# Fitting a nanobody to a CapD-like domain

How can a binder cover a mostly hydrophobic surface while accommodating the charged groups scattered across it? That is the problem at this site on a bacterial polysaccharide biosynthesis protein with a CapD-like domain, where helices and loops present aliphatic and aromatic side chains alongside lysine and aspartate.

Target sequence: MLENKVVLITGGTGSFGNTAVPIILKNCNPAKVIIFSRDEMKQWEMAKSFKNDDRVRFFIGDVRDKDRLYRALDGVDVVIHAAATKIVPTAEYNPFECVKTNVIGAMNLIDACIDKGVEKVVALSTDKASSPINLYGATKLASDKLFVAGNSYSGEHSTKFSVVRYGNVMGSRGSVIPFFMQMRNDDFYTYY

Starting nanobody (VHH): DVQLVESGGGLVQAGGSLGLSCAASGTLFRIVMMGWYRQAPGKQREMVATSTNGRITIYADSAKGRFTISRDNAKNTVYLQMNSLKPEDTAVYYCNYIDRDRSGDIAIYWGQGTQVTVSS

The two are predicted to dock like this:
Amino acid sequence: MLENKVVLITGGTGSFGNTAVPIILKNCNPAKVIIFSRDEMKQWEMAKSFKNDDRVRFFIGDVRDKDRLYRALDGVDVVIHAAATKIVPTAEYNPFECVKTNVIGAMNLIDACIDKGVEKVVALSTDKASSPINLYGATKLASDKLFVAGNSYSGEHSTKFSVVRYGNVMGSRGSVIPFFMQMRNDDFYTYY
Amino acid sequence: DVQLVESGGGLVQAGGSLGLSCAASGTLFRIVMMGWYRQAPGKQREMVATSTNGRITIYADSAKGRFTISRDNAKNTVYLQMNSLKPEDTAVYYCNYIDRDRSGDIAIYWGQGTQVTVSS
Repeated sequence: MLENKVVLITGGTGSFGNTAVPIILKNCNPAKVIIFSRDEMKQWEMAKSFKNDDRVRFFIGDVRDKDRLYRALDGVDVVIHAAATKIVPTAEYNPFECVKTNVIGAMNLIDACIDKGVEKVVALSTDKASSPINLYGATKLASDKLFVAGNSYSGEHSTKFSVVRYGNVMGSRGSVIPFFMQMRNDDFYTYY
Repeated sequence: DVQLVESGGGLVQAGGSLGLSCAASGTLFRIVMMGWYRQAPGKQREMVATSTNGRITIYADSAKGRFTISRDNAKNTVYLQMNSLKPEDTAVYYCNYIDRDRSGDIAIYWGQGTQVTVSS
């Protein structure tokens, strides 16, 4: 349930964010949607679609920068972590960047969300972690496990972590409606 | 200058067991992830097992129930116990360490590999 909530989407200029943000604004009545991503040009292009909607905010940042996350998460109720969903062909991937984003970024985000009192964190996992699993795939699987383990680290904090498969979110028609129905049930989907 | 050296490979009959180890020389500051990968001829290198942040273990489906990753932090050593070996497990096995230095930078190290051959 996102009604009257402040929602932050990491990697929000990617395919999930471009599909989900319009649907959230139209159907969920959020208080604010914050697009958190590194690419200023993609943010500028995306912002053209939302010029007259003052609920949309853009925040230039990177999950690898923990201090930036603390700043961005002030007053945030729900986080959708989509920054690690991009599939990169082996010839184009940078293993150092994959580790920084998928493993270090997950650790930073988990810590910051707990410390800032975020209510719910939903990390998106991809269906495309197929066999054989390379180092990139291993870092994405590690990210999923770290988010689930985050529920054990919350302690006194009420932050809840879940992992949702990317294919289930986007559906065959690109609808995120199944995703929001799954969030309402408080059931967590298993990894693949 | 960190170097990883695998050992424990060899020839074993199907159904047998092997224990691999991977020792790191040089200075490591904060090991974020350790793992075992394998590459059979004509195939891509694939994950077998990983240990992340000392708490999370992940196994490939082909390894679950048969292989066990473990680590000795005092010796900077990772192990792979392989039981119920099959001819399909024949490959060069590589260890991988991911270290985060004091400045927060990431270093990725691979060993040179150890051959595991499982005969029928």

All structures and outcomes here are computed rather than measured, with each shift in binding reflecting how a prediction rates that variant's interface. Residues are numbered sequentially along each chain, not by an antibody scheme. Each candidate is made from, and compared with, the working design, meaning the best so far.

## I58V

Q: The binder's I58, in CDR2, rests against target residues L141, A142 and K145. Say whether I58V raises predicted binding.

A: It doesn't; it lowers predicted binding sharply. The nanobody can no longer be placed reliably on the target. Valine is just one carbon smaller, which suggests that this spot needs isoleucine's full reach.

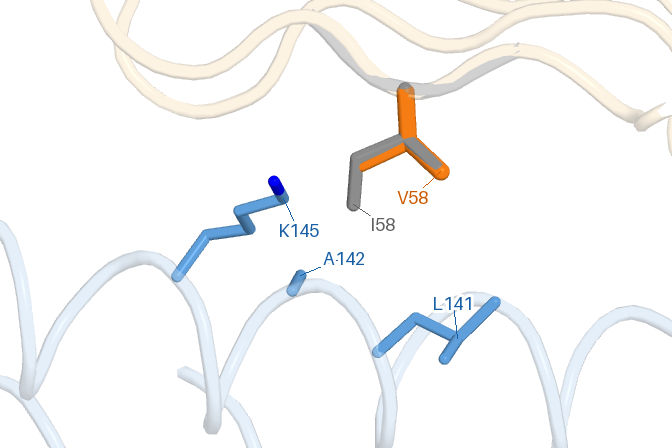
I58V overlaid on the earlier pose, with the old side chain gray, the new one orange, and target residues L141, A142 and K145 blue. Dashes in these pictures mark polar contacts in a single prediction; a bond that most other predictions lack is treated as absent in the text.

## T52S/I106F

Q: T52 in CDR2 touches the target's A142, while I106 in CDR3 meets its F96, V99, K100 and I104. How does T52S/I106F look for binding?

A: Poor; predicted binding deteriorates severely, and no dependable arrangement emerges. Phenylalanine may crowd the helix, or serine may give up a useful methyl group, but the pair cannot separate these effects.

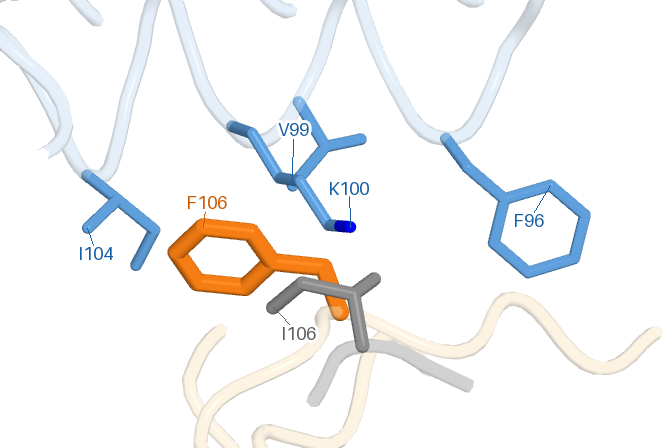
I106F overlaid on the earlier pose, beside target F96, V99, K100 and I104.

## I56N/I108K

Q: I56 in CDR2 contacts target K145, and I108 in CDR3 lies against target P95, F96 and L135. Does the nanobody bind better with I56N/I108K?

A: No, it is predicted to bind far worse, with its placement uncertain. An amide and a charged amine replace hydrocarbon, and both are probably costly to bury here.

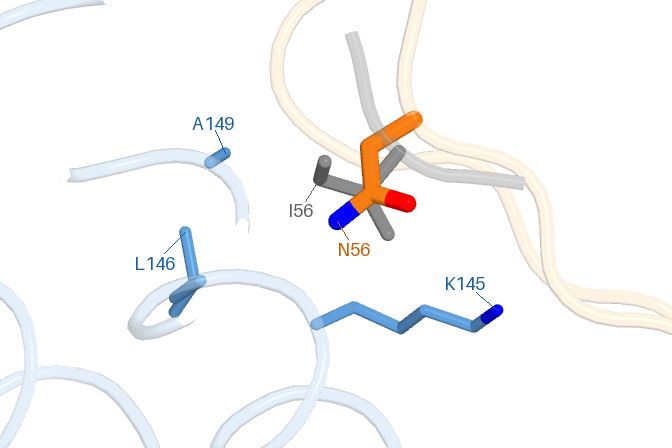
I56N overlaid on the earlier pose, near target K145, L146 and A149.

## V32A/I58K

Q: V32 in CDR1 touches target I104, and the binder's I58 meets target L141, A142 and K145. Say whether V32A/I58K raises binding.

A: It doesn't; modelled binding drops steeply, leaving no trustworthy contacts to inspect. Lysine would bring positive charge close to the target's K145, and alanine may fall short of I104. Either could contribute.

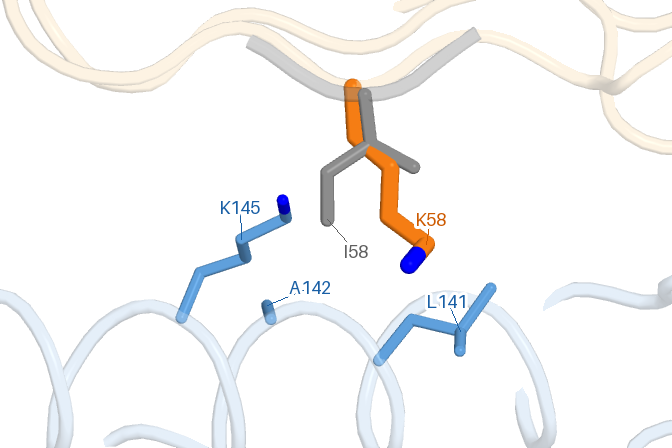
I58K overlaid on the earlier pose, beside target L141, A142 and K145.

## T52S/I58S

Q: In CDR2, T52 and I58 both contact target A142, and I58 also reaches L141 and K145. How does T52S/I58S look for binding?

A: Poor; computed binding is much weaker, and the complex has no clear geometry. Both serines remove carbon from the same patch, plausibly leaving too little hydrophobic surface against the helix.

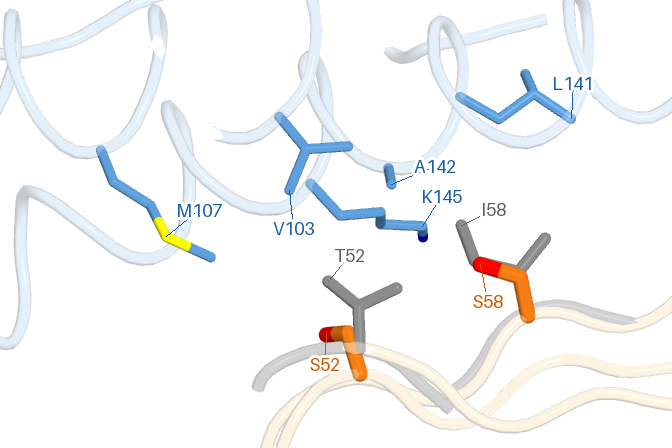
I58S and T52S overlaid on the earlier pose, with target V103, M107, L141, A142 and K145.

## R100V/I106V

Q: In CDR3, R100 leans on target I104, which I106 also touches along with F96, V99 and K100. Does the nanobody bind better with R100V/I106V?

A: No, far worse in the prediction, which finds no convincing fit. Shortening both side chains may uncover the target's I104. Although arginine is charged, its long hydrocarbon stem can shield a nonpolar neighbor.

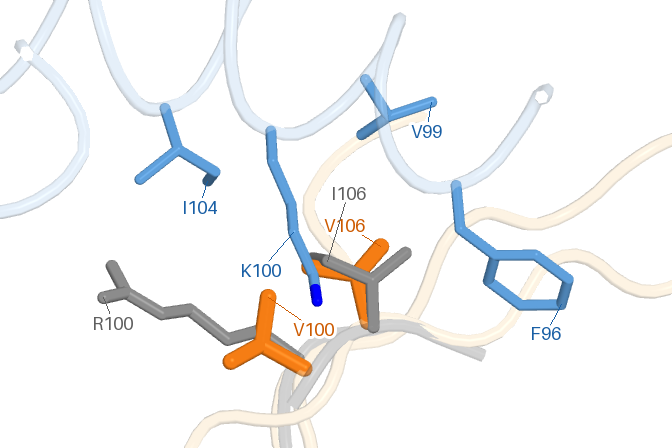
I106V and R100V overlaid on the earlier pose, with target F96, V99, K100 and I104.

## R55V/I56V

Q: In CDR2, R55 lies against target Y153 and I56 against target K145. Say whether R55V/I56V raises binding.

A: It does: predicted binding improves, and this becomes the working design. V55 keeps the Y153 contact, while V56 touches L146 as well as K145. The compact valines may let the loop settle more snugly, though neither can be credited alone.

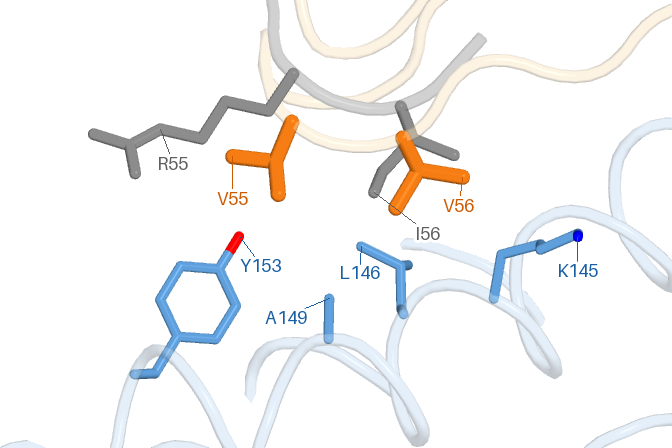
I56V and R55V with target K145, L146, A149 and Y153.

## V55F/I58H

Q: The binder's V55 now touches target Y153, while I58 still meets L141, A142 and K145. How does V55F/I58H look for binding?

A: Poor; expected binding falls a long way, and the nanobody's position becomes doubtful. Histidine's flat, polar ring probably fits badly where isoleucine sat, in keeping with the other replacements at 58. Phenylalanine's bulk could also interfere.

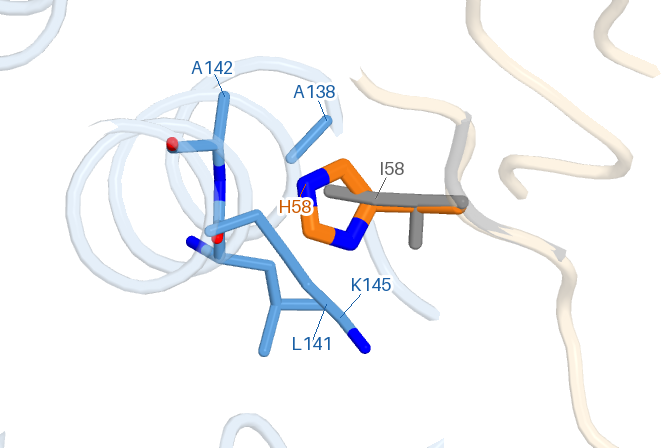
I58H overlaid on the earlier pose, beside target A138, L141, A142 and K145.

## I98L/R100S

Q: In CDR3, I98 contacts target V99 and R100 contacts target I104. Does the nanobody bind better with I98L/R100S?

A: No, it is predicted to bind worse. L98 only grazes target V99, L135 and T139, and S100 hardly reaches I104. The binder's I106 also loses F96 and V99, and its I108 loses P95.

Binder V32 gains contact with target V103, and binder D105 forms a salt bridge with target K100, but looser packing across CDR3 seems to outweigh those gains.

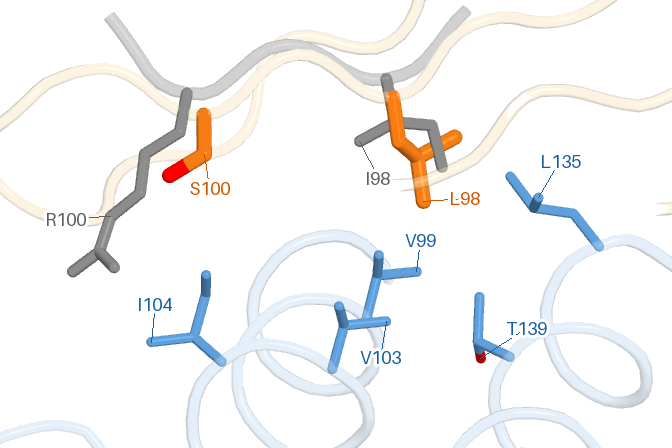
I98L and R100S with target V99, V103, I104, L135 and T139.

## T52V

Q: In the working design, T52 of CDR2 sits against target A142 and L146. Say whether T52V raises binding.

A: It does, according to the prediction, and T52V joins the working design. V52 keeps both contacts, although binder V56 loses L146. Valine has nearly threonine's shape, with a methyl in place of the hydroxyl, so it likely matches these nonpolar neighbors better.

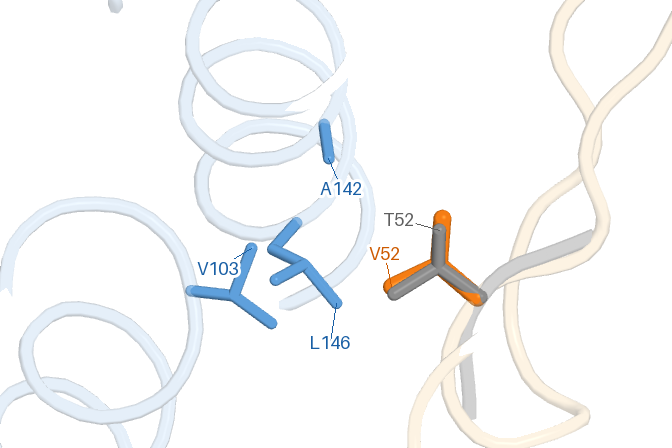
T52V with target V103, A142 and L146.

## I106V

Q: I106 in CDR3 spans target F96, V99, K100 and I104. How does I106V alone look for binding?

A: Unremarkable, with predicted binding essentially unchanged, so the working design keeps I106. Valine retains F96, V99 and K100 but loses I104, a contact that appears dispensable. This points to R100V, or the combination, in the earlier R100V/I106V loss, although CDR2 has changed since then.

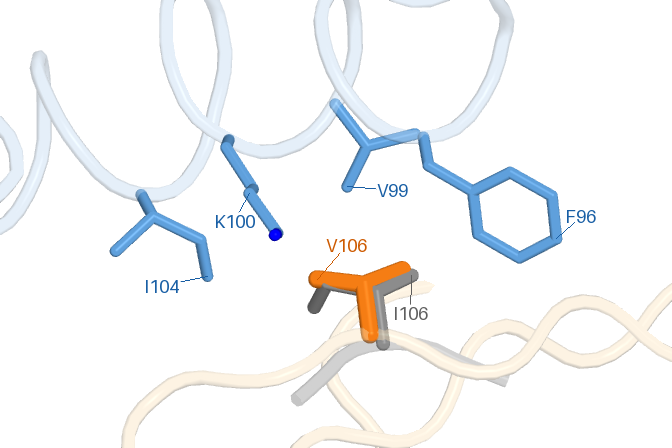
I106V with target F96, V99, K100 and I104.

## N53Q/I108S

Q: N53 in CDR2 touches target M107, and I108 in CDR3 covers target P95, F96 and L135. Does the nanobody bind better with N53Q/I108S?

A: No, modelled binding is far worse, without a reliable bound structure. Small, polar serine probably leaves that hydrophobic cluster poorly covered, though the longer glutamine may share the blame.

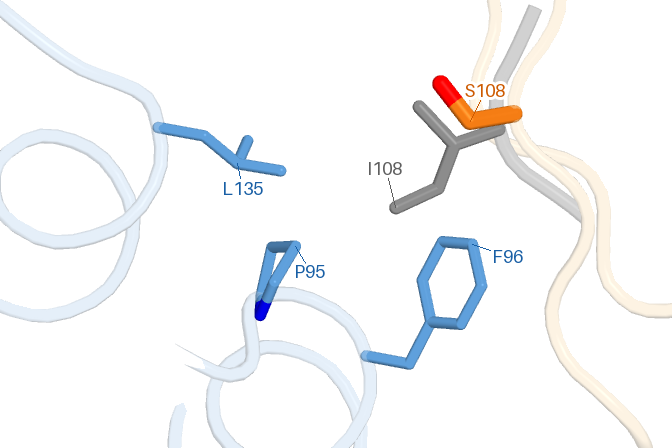
I108S with target P95, F96 and L135.

## M33N/V55R

Q: M33 in CDR1 contacts target V103 and A138, while V55 in CDR2 contacts target Y153. Say whether M33N/V55R raises binding.

A: It doesn't; computed binding falls greatly, and the interface is too uncertain to read. Trading flexible, nonpolar methionine for a short amide is the likelier cause, since the starting design accommodates R55. The pair does not prove it.

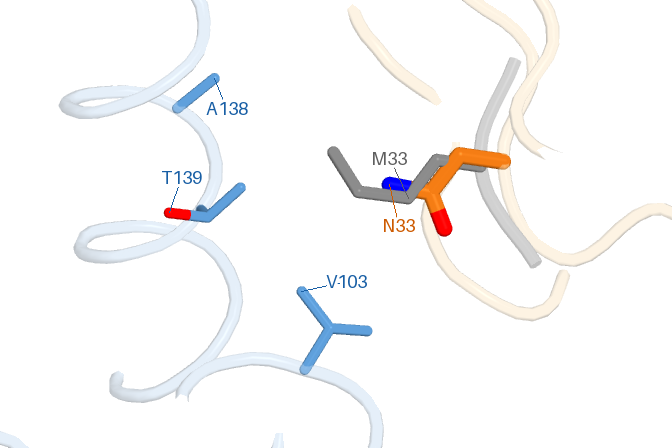
M33N overlaid on the earlier pose, near target V103, A138 and T139.

## I106R

Q: The binder's I106 rests on target F96, V99, K100 and I104. How does I106R look for binding?

A: Poor; predicted binding deteriorates drastically, and no credible placement remains. Arginine would put a long, positively charged side chain among hydrophobic groups and beside the target's K100. Since valine is tolerated, charge, size or both probably explain the loss.

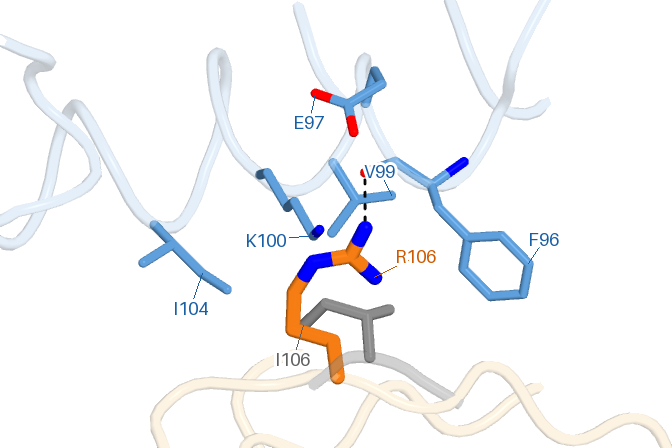
I106R with target F96, E97, V99, K100 and I104.

## V32I/G104R

Q: V32 in CDR1 now only brushes target I104 and M107, and G104 in CDR3 makes no consistent contact. Does the nanobody bind better with V32I/G104R?

A: No, predicted binding is about the same, and neither change is kept. I32 sits more firmly against target I104, while the binder's R104 finds no lasting partner. The contacts do not explain why the firmer packing brings no gain.

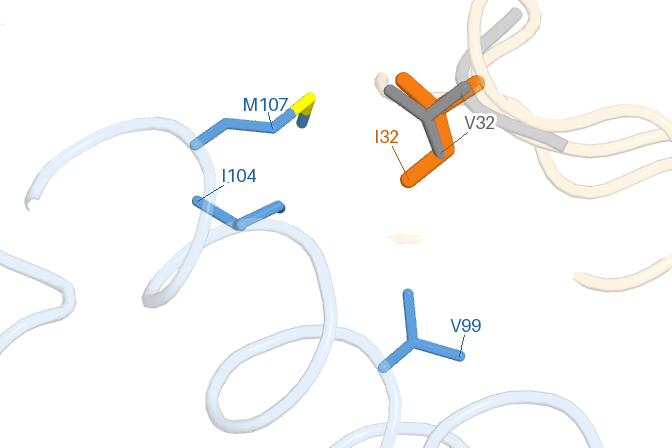
V32I with target V99, I104 and M107.

## N53I/V55R

Q: In CDR2, N53 touches target M107 and V55 touches target Y153. Say whether N53I/V55R raises binding.

A: It does: predicted binding improves, and both changes enter the working design. I53 has no persistent target contact, but R55 lies along M107, L146 and Y153 and forms a salt bridge with target D111. The binder's V52 trades A142 for V103, and its V56 regains L146.

R55 lacks this bridge in the starting design, so its surroundings appear to matter. Replacing N53 may free room near M107 for the arginine, though neither change is tested alone.

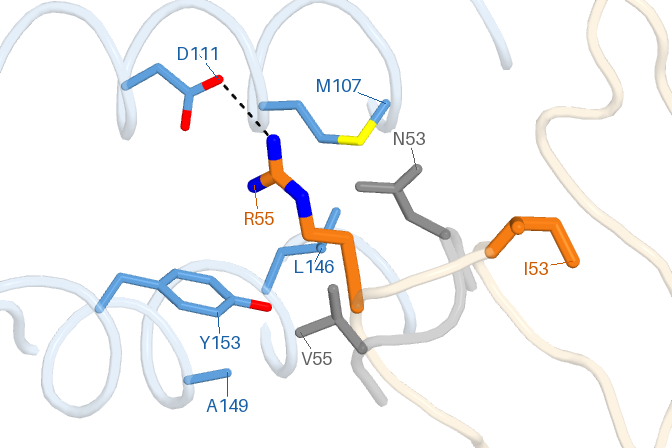
V55R and N53I with target M107, D111, L146, A149 and Y153.

## The resulting design

The best design overall carries T52V/N53I/I56V, with position 55 back at its original arginine. It is predicted to bind far better than the starting nanobody, and its interface is modelled with confidence.

Final sequence: DVQLVESGGGLVQAGGSLGLSCAASGTLFRIVMMGWYRQAPGKQREMVATSVIGRVTIYADSAKGRFTISRDNAKNTVYLQMNSLKPEDTAVYYCNYIDRDRSGDIAIYWGQGTQVTVSS

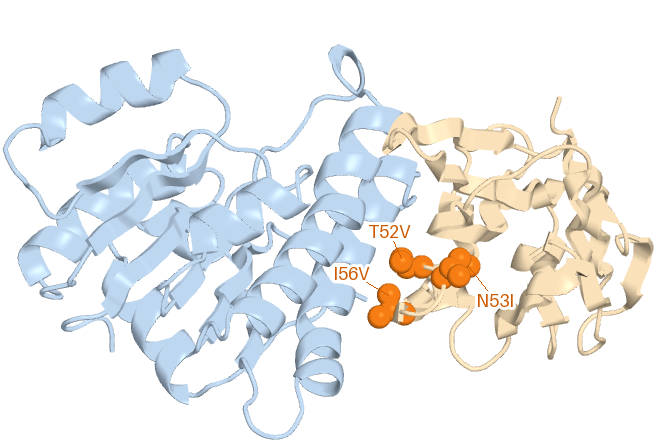
The whole final complex, with the target pale blue, the binder pale orange, and side chains that differ from the start as orange spheres.

## What this target wants from a binder

The predictions favor closely fitted aliphatic side chains in CDR2 and CDR3. In CDR2, they favor isoleucine at 58 against target L141, A142 and K145, where even valine falls short, and valine over threonine at 52. Valine suits 56, and arginine at 55, accompanied by I53, can lay its stem across nonpolar residues while pairing with target D111. The evidence for 53, 55 and 56 comes from paired changes.

In CDR3, the predictions favor isoleucine or valine at 106, against target F96, V99 and K100. Paired changes also support keeping I108 over target P95, F96 and L135, along with the binder's I98, R100 and, in CDR1, M33. Framework residues Y37, Q44, E46 and M47 meet the target from P132 to L135, including a backbone hydrogen bond from M47 to target I133, but no candidate tests them.

The predictions argue against shortening I58, against arginine at 106 and, less directly, against rings at 58 or 106 and polar groups at 33, 56, 58 or 108. They favor keeping those hydrophobic contacts intact and adding charge where it can reach an opposite charge on the target.